# Side-chain changes in a nanobody against an MmcQ/YjbR family protein

The target, an MmcQ/YjbR family DNA-binding protein: MDGQELQKIARDHTADLPGTDQERRFDPDWELHKVGGKVFMLMTDMPGRPVVILKADPDDATALREQYADITPGYHMNKRHWITVEAGDTVDGNLVKDLVTDSYRLVVGGLPKSKQPVDPQTYHRHA

The starting binder, a nanobody: AVQLQASGGGFVQPGGSLRLSCAASGFTSSNYLMGWFRQAPGKEREFVSAINQDGGVTFYADSVKGRFTISRDNSKNTVYLQMNSLRAEDTATYYCAASYFLFSLKPEHYPYWGQGTQVTVSS

Predicted complex (target, then binder):
Amino acid sequence: MDGQELQKIARDHTADLPGTDQERRFDPDWELHKVGGKVFMLMTDMPGRPVVILKADPDDATALREQYADITPGYHMNKRHWITVEAGDTVDGNLVKDLVTDSYRLVVGGLPKSKQPVDPQTYHRHA
Amino acid sequence: AVQLQASGGGFVQPGGSLRLSCAASGFTSSNYLMGWFRQAPGKEREFVSAINQDGGVTFYADSVKGRFTISRDNSKNTVYLQMNSLRAEDTATYYCAASYFLFSLKPEHYPYWGQGTQVTVSS
């Protein structure tokens, strides 16, 4: 899966997640996706390599990095709580969608209940 | 109400095989990450394996990689754990669980748990 396809899958999947908004920053170029004012996904180029950066529980992040060569520590983010998904042969579109939804769920879970667009414990996404 | 029923445990000699089943009722299991955890006496519950909603992504603890295989049959609302090359250290009560997370090895992320089924590996 190439980097432009990776980012397209992640972006398109995010459009289906309730209560999200997008912010674009320049110099350098960053695409931020937020829920309740908190970032759950970042997209940028790691000099010539499009990437998707997502939140994960530290133990889950460690397991993902051990299982998938194309998952590395968070680029410019806390490396215990964030992962970077890179282009390559070990991560497919279904895993990208799953990781995006889980990052969204973790961030929603940190919002006050009155601000949560979904119940983070019961929200689920069909493939 | 969500219910999970684990079965297929038993006594087996080292090197043997067992197949565990987890039948789900009160929900469509294809909407959930399904996981297996185990707990030996005096030890913490530990992650064994998980399979995502459509079965396309599987996860294994390092201690069981290459010996255990998780699978699901969504038409039967059932998840399986094929356990080969069993060792004494695999002796535990095995629990199946369901989560709205699409990947996690953390028991805290699984709101629904079945009864355990005992697996004993001894000569």

The site combines an acidic stretch of the target (D57, D59, D60), helical surface around A63, Q67, D102 and R105, and a loop carrying T122 to H124. The nanobody meets it mainly through its CDR3 loop, with CDR2 reaching target Q67. Numbering runs sequentially along each chain, without an antibody scheme.

Every structure and binding effect here is computed, not measured. Each mutant is built on and compared with the incumbent, the best design so far.

## Y100D and F101I

Is this double mutant likely to gain or lose affinity? It is predicted to lose a great deal.

In the starting design, binder Y100 lies against target T122, Y123 and H124, and its backbone hydrogen-bonds to target R105. Binder F101 covers target D102, R105 and L106. The mutant cannot be placed reliably on the target. Losing two aromatic rings probably removes much of that packing, though the changes cannot be judged separately here.

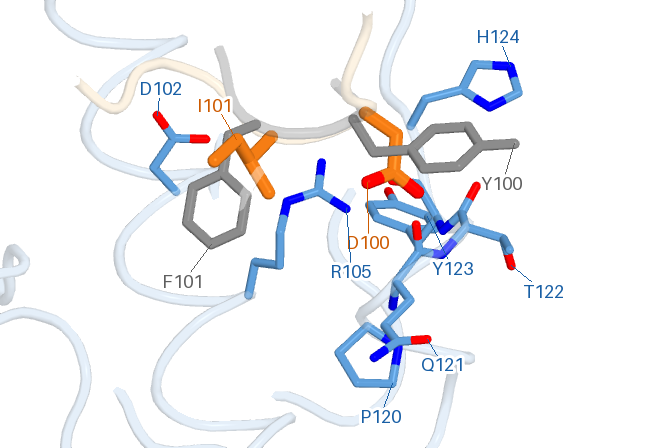
Y100D and F101I laid onto the earlier pose, with old side chains in gray, new ones in orange, and target D102, R105 and P120 to H124 in blue. Each close-up shows one of several predicted models, with close polar atoms joined by dashes; some don't hold up in repeat predictions, and the text doesn't count them.

## V57T

Does V57T reduce binding? No, predicted binding holds, and the incumbent stays.

Binder V57, in CDR2, only grazes target Y68. Threonine, similar in size but carrying a hydroxyl, rests against target Q67 instead, with no evident advantage.

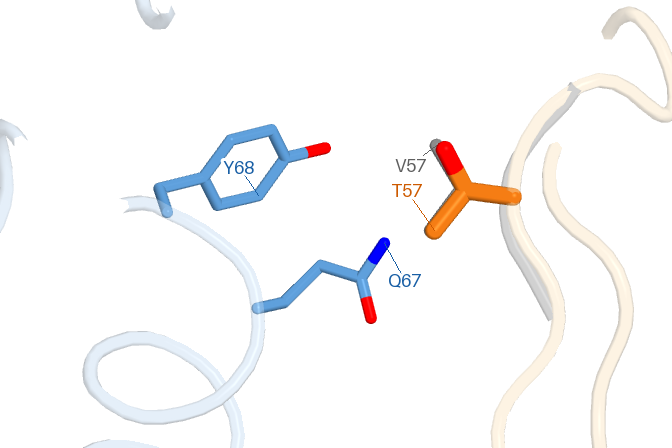
V57T beside target Q67 and Y68, with the old binder laid onto the new pose.

## L105R

What does L105R do to affinity? Predicted affinity decreases.

Binder L105 leans on target D59 while its backbone hydrogen-bonds to target D60. Arginine might seem a natural partner for these acids, but the mutant's binding mode is uncertain. Leucine's compact, nonpolar shape may matter more here than complementary charge.

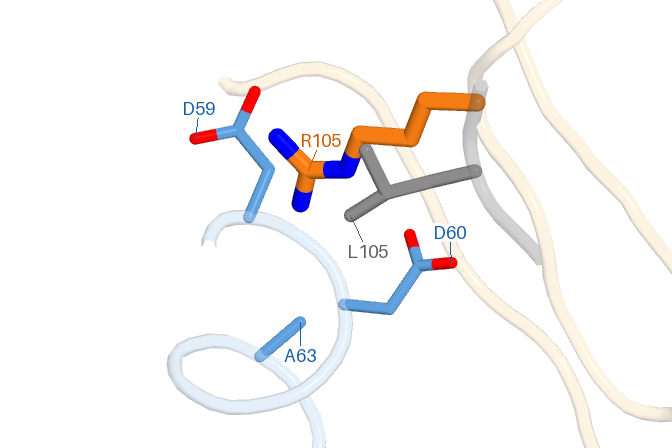
L105R near target D59, D60 and A63.

## D54N

Might the D54N mutant be expected to bind more poorly? No, it is expected to bind better, and it becomes the incumbent.

Neither residue at this CDR2 position keeps a stable contact with the target, so contacts do not explain the gain. One possibility is that removing a negative charge eases longer-range repulsion from an acidic site.

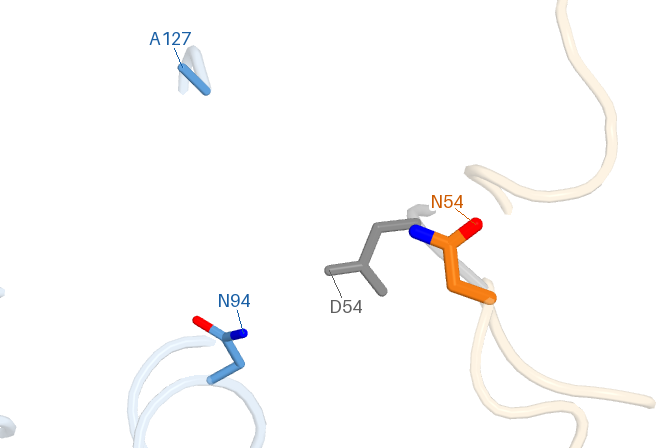
D54N with target N94 and A127.

## F59L

Is it true that F59L changes binding very little? No, modelled binding deteriorates.

The ring of binder F59 sits against target Q67, which leucine scarcely reaches. Elsewhere, binder Y100 gains contact with target Q121 and Y123, and binder K106 gains a salt bridge to target D57. These additions apparently fail to make up for the ring's broad face.

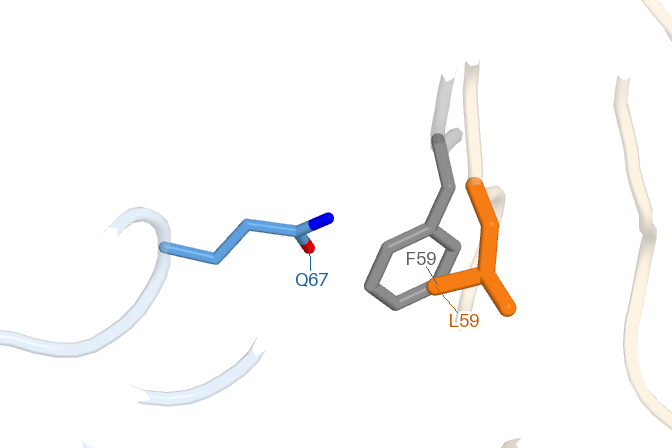
F59L next to target Q67.

## Y100G and K106R

Is this pair better, worse or a tie? It is predicted to be far worse.

In the incumbent, binder Y100 rests on target T122 and H124, and binder K106 on target D57. No dependable pose emerges for the mutant. Arginine preserves the charge, whereas glycine removes a ring and loosens the backbone, so Y100G is the likelier cause, although neither change is tested alone.

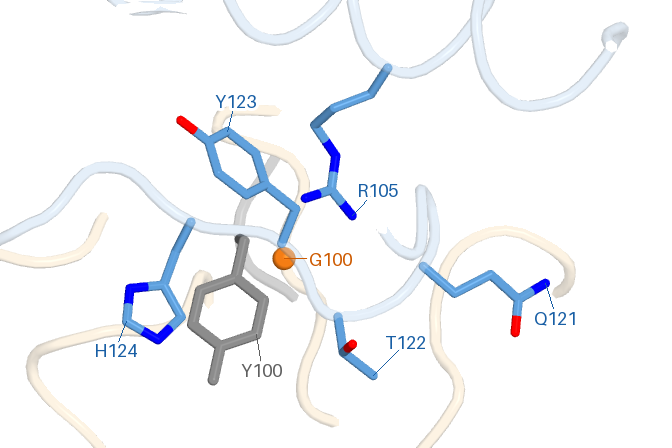
Y100G with target R105 and Q121 to H124.

## S104K and H109N

Are S104K and H109N together likely to raise or lower affinity? They are predicted to lower it sharply.

Binder S104 hydrogen-bonds to target D60, and binder H109 to target D57. With both replaced, the nanobody has no convincing placement. Lysine may be too long for serine's spot, and asparagine may not reach as histidine does, but the pair leaves their shares unresolved.

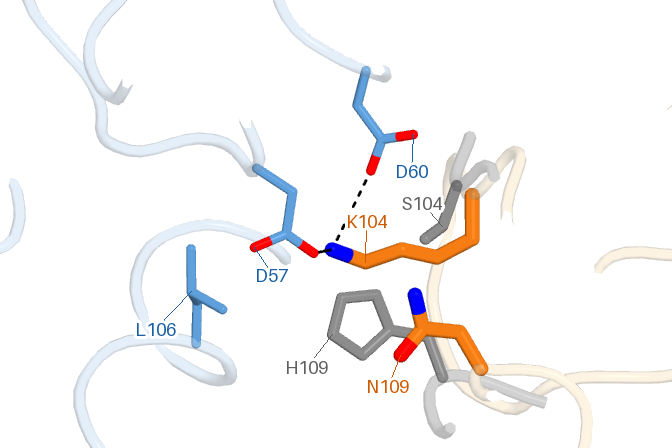
S104K and H109N with target D57, D60 and L106.

## Q53W

Does Q53W weaken binding? No, it strengthens predicted binding, and it joins D54N in the incumbent.

Binder Q53 has no lasting target contact, and tryptophan only brushes target D98. Its CDR2 neighbors also adjust: the backbone of binder T58 gains a hydrogen bond to target Q67, binder F59 reaches target A63, and binder V57 loses the contact it had with target Q67. The benefit may come from this resettling as much as from the new ring.

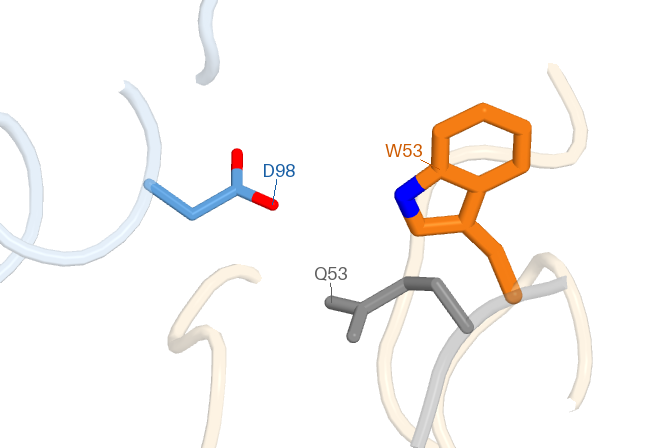
Q53W beside target D98.

## Y100F

How does Y100F affect affinity? It has no discernible predicted effect, so tyrosine stays.

Phenylalanine keeps both the packing against target T122 and H124 and the backbone hydrogen bond to target R105. Tyrosine's hydroxyl therefore looks dispensable.

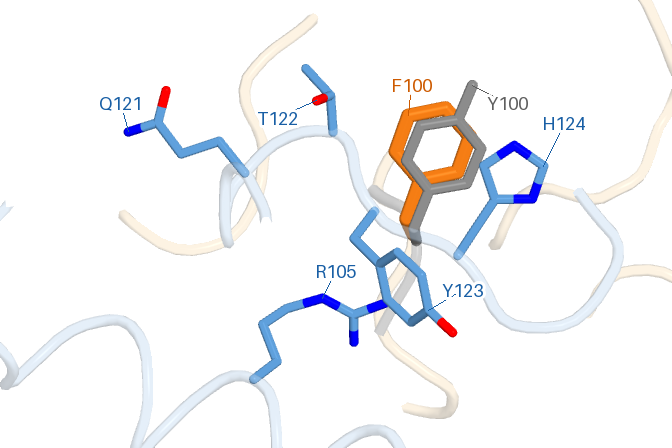
Y100F with target R105 and Q121 to H124.

## F103G

Should we expect poorer binding from F103G? Yes, much poorer binding is expected.

Binder F103 lies across target D60 and A63, where the small alanine leaves room for a ring to approach the helix. The glycine mutant's position on the target is unresolved. Lost packing and a more flexible CDR3 could both contribute.

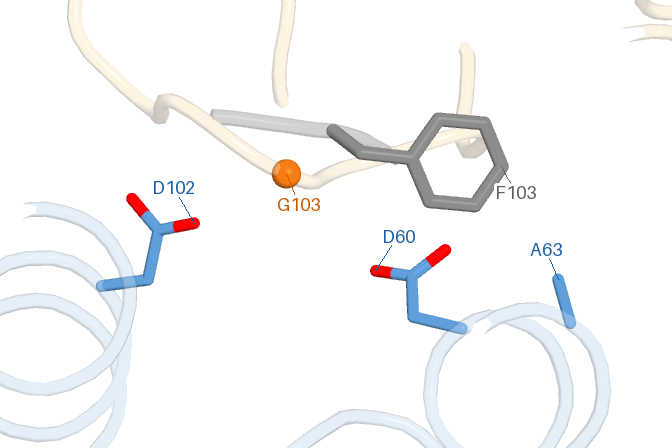
F103G near target D60, A63 and D102.

## Y100D

Is it true that Y100D alone makes little difference? No, computed binding deteriorates severely.

The incumbent's Y100 presses against target T122 and H124, while the mutant yields no trustworthy pose. Aspartate is short, charged and costly to bury, which probably makes it a poor substitute. Even with binder F101 intact, this change is enough for a large predicted loss.

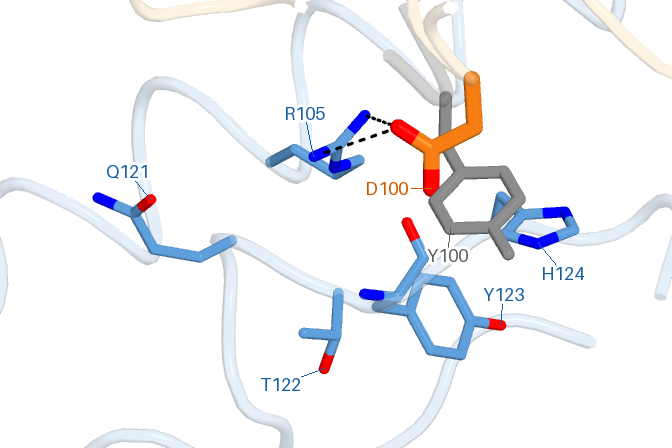
Y100D with target R105 and Q121 to H124.

## V57T and K106H

Does this combination come out better, worse or tied? It is predicted to be far better, and both changes enter the incumbent.

Binder V57 only skims target Y68 and L95, whereas threonine sits against target Q67 and hydrogen-bonds to Y68. Histidine at binder position 106 lies against target D57, as lysine did. Binder W53 also settles onto target D98, while binder L102 loses contact with that acid.

The new hydrogen bond is a tempting explanation, but V57T alone was a tie in the starting design. The gain could come from histidine, from the pairing, or from threonine acting differently now that binder W53 and N54 are present.

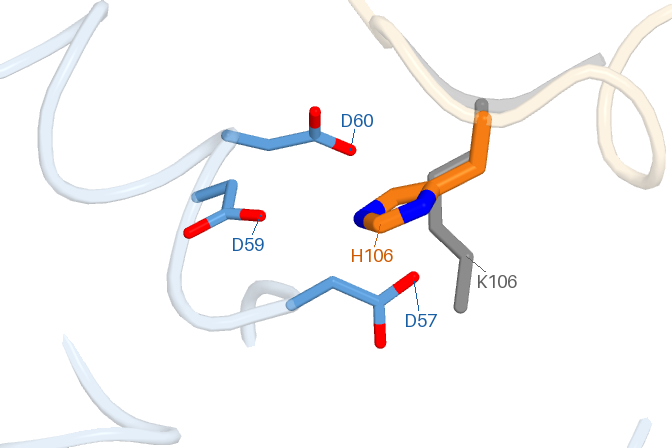
K106H near target D57, D59 and D60.

## Y100Q and F101D

Is affinity likely to rise or fall with Y100Q and F101D? It is predicted to fall steeply.

The changes remove the rings that meet target T122 and H124 on one side and target D102, R105 and L106 on the other. The resulting complex is too uncertain to read. The new aspartate might also repel target D102, but its effect cannot be separated from the glutamine's.

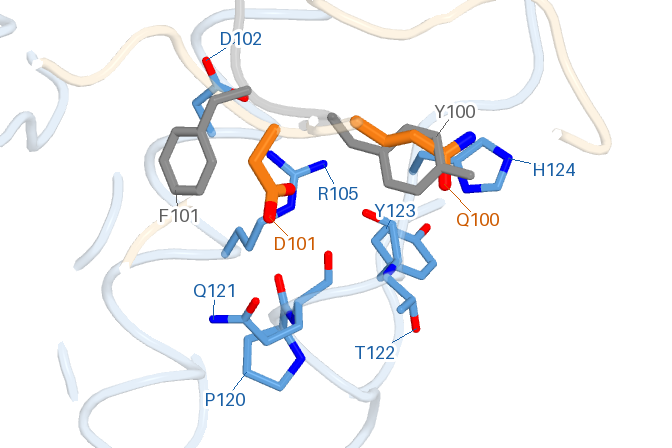
Y100Q and F101D laid onto the earlier pose, with target D102, R105 and P120 to H124.

## Y100E

Does Y100E reduce binding? Yes, it greatly reduces predicted binding.

Glutamate still touches target T122 and H124, adds contact with target R105 and hydrogen-bonds to H124. Binder L102 also regains target D98. These contacts do not account for the loss. As with aspartate, stripping water from a charged group may cost more than its interactions repay.

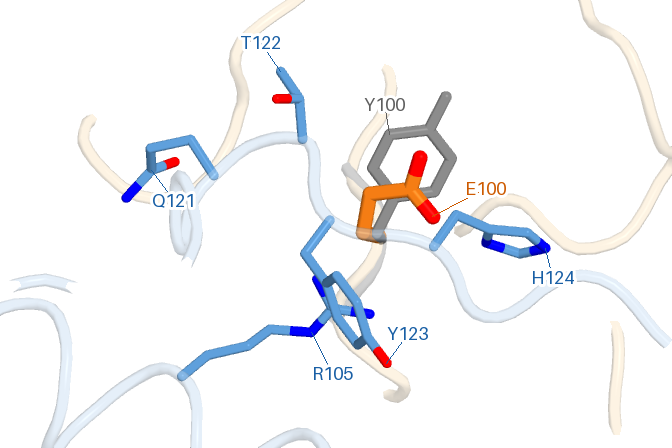
Y100E with target R105 and Q121 to H124.

## F59L and F101N

What is the effect of F59L with F101N? Modelled affinity decreases markedly.

In the incumbent, binder F59 covers target A63 and Q67, and binder F101 spans target D102, R105 and L106. The mutant has no well-defined docking position. F59L was already unfavorable alone, and a small, polar asparagine probably adds to the damage by giving up nonpolar contact with target L106.

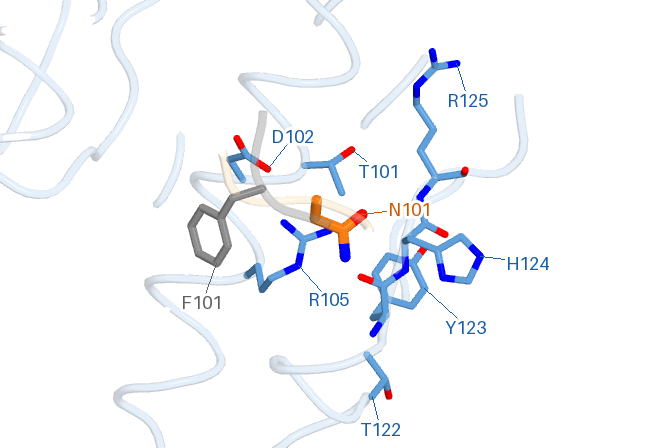
F101N laid onto the earlier pose, with target T101, D102, R105 and T122 to R125.

## L105N

Might L105N be expected to bind more poorly? Yes, far poorer binding is expected.

Asparagine keeps the backbone hydrogen bond to target D60 but loses leucine's packing against target D59. Binder H109 also loses its hydrogen bond to target D57. Together with L105R, this suggests that leucine's nonpolar bulk helps seat this part of CDR3.

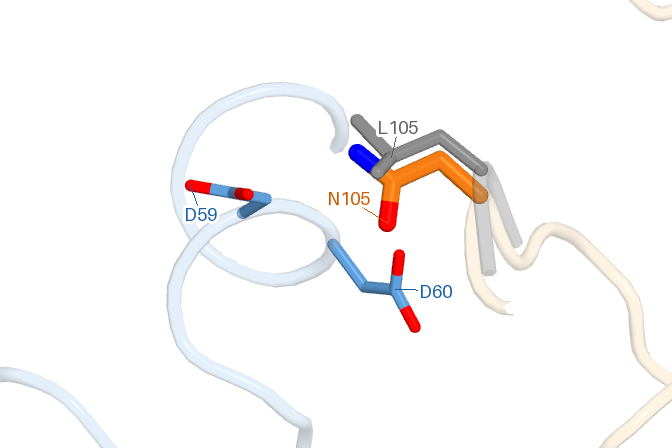
L105N beside target D59 and D60.

## T58S

Is it true that T58S changes binding very little? Yes, predicted binding is about the same, and threonine stays.

Both residues make only glancing contact with target Q67, so threonine's extra methyl group appears to contribute little.

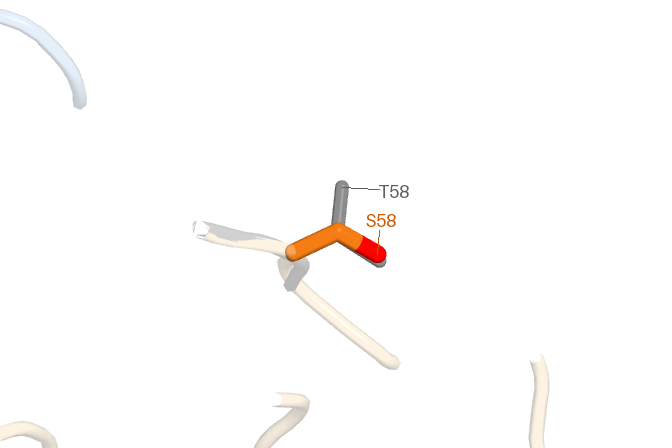
T58S, with no target residue close enough to be drawn.

## What this target wants from a binder

The best design carries Q53W, D54N, V57T and K106H. It is predicted to bind far better than the start, and its interface is modelled with confidence.

Its sequence: AVQLQASGGGFVQPGGSLRLSCAASGFTSSNYLMGWFRQAPGKEREFVSAINWNGGTTFYADSVKGRFTISRDNSKNTVYLQMNSLRAEDTATYYCAASYFLFSLHPEHYPYWGQGTQVTVSS

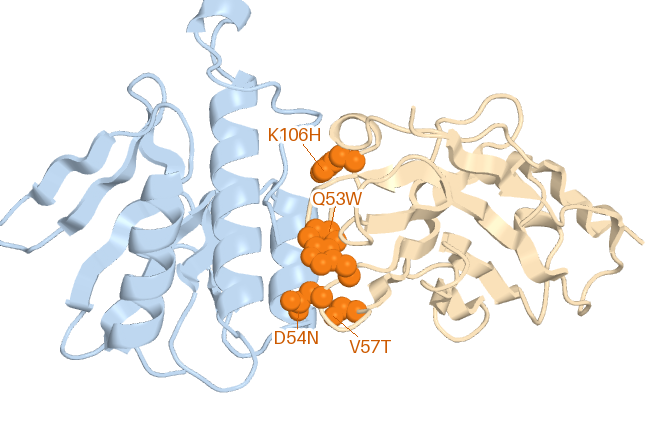
The whole final complex, with the target in pale blue, the binder in pale orange and side chains that differ from the start as orange spheres.

The predictions favor an aromatic core in the binder's CDR3: tyrosine or phenylalanine at 100 against the target loop, and F103 over target D60 and A63. Binder F101 also seems worth keeping, although it is only ever changed alongside another residue. Between these rings, binder L102 meets target L95 and L99 and makes a backbone hydrogen bond to target D102.

Along the acidic stretch, the favored binder residues are a small hydrogen-bonding serine at 104, a nonpolar leucine at 105, and histidines at 106 and 109 beside target D57. Of these, only position 105 is tested alone. In CDR2, the predictions favor large rings at 53 and 59, a neutral asparagine at 54 and, together with H106, a threonine at 57 that hydrogen-bonds to target Y68. Binder position 58 accepts threonine or serine.

The predictions argue against an acid at binder position 100, against trading the interface rings for smaller side chains, and against arginine or asparagine at binder position 105. Adding positive charge simply because the site is acidic finds no support either, and a close fit appears to count for more.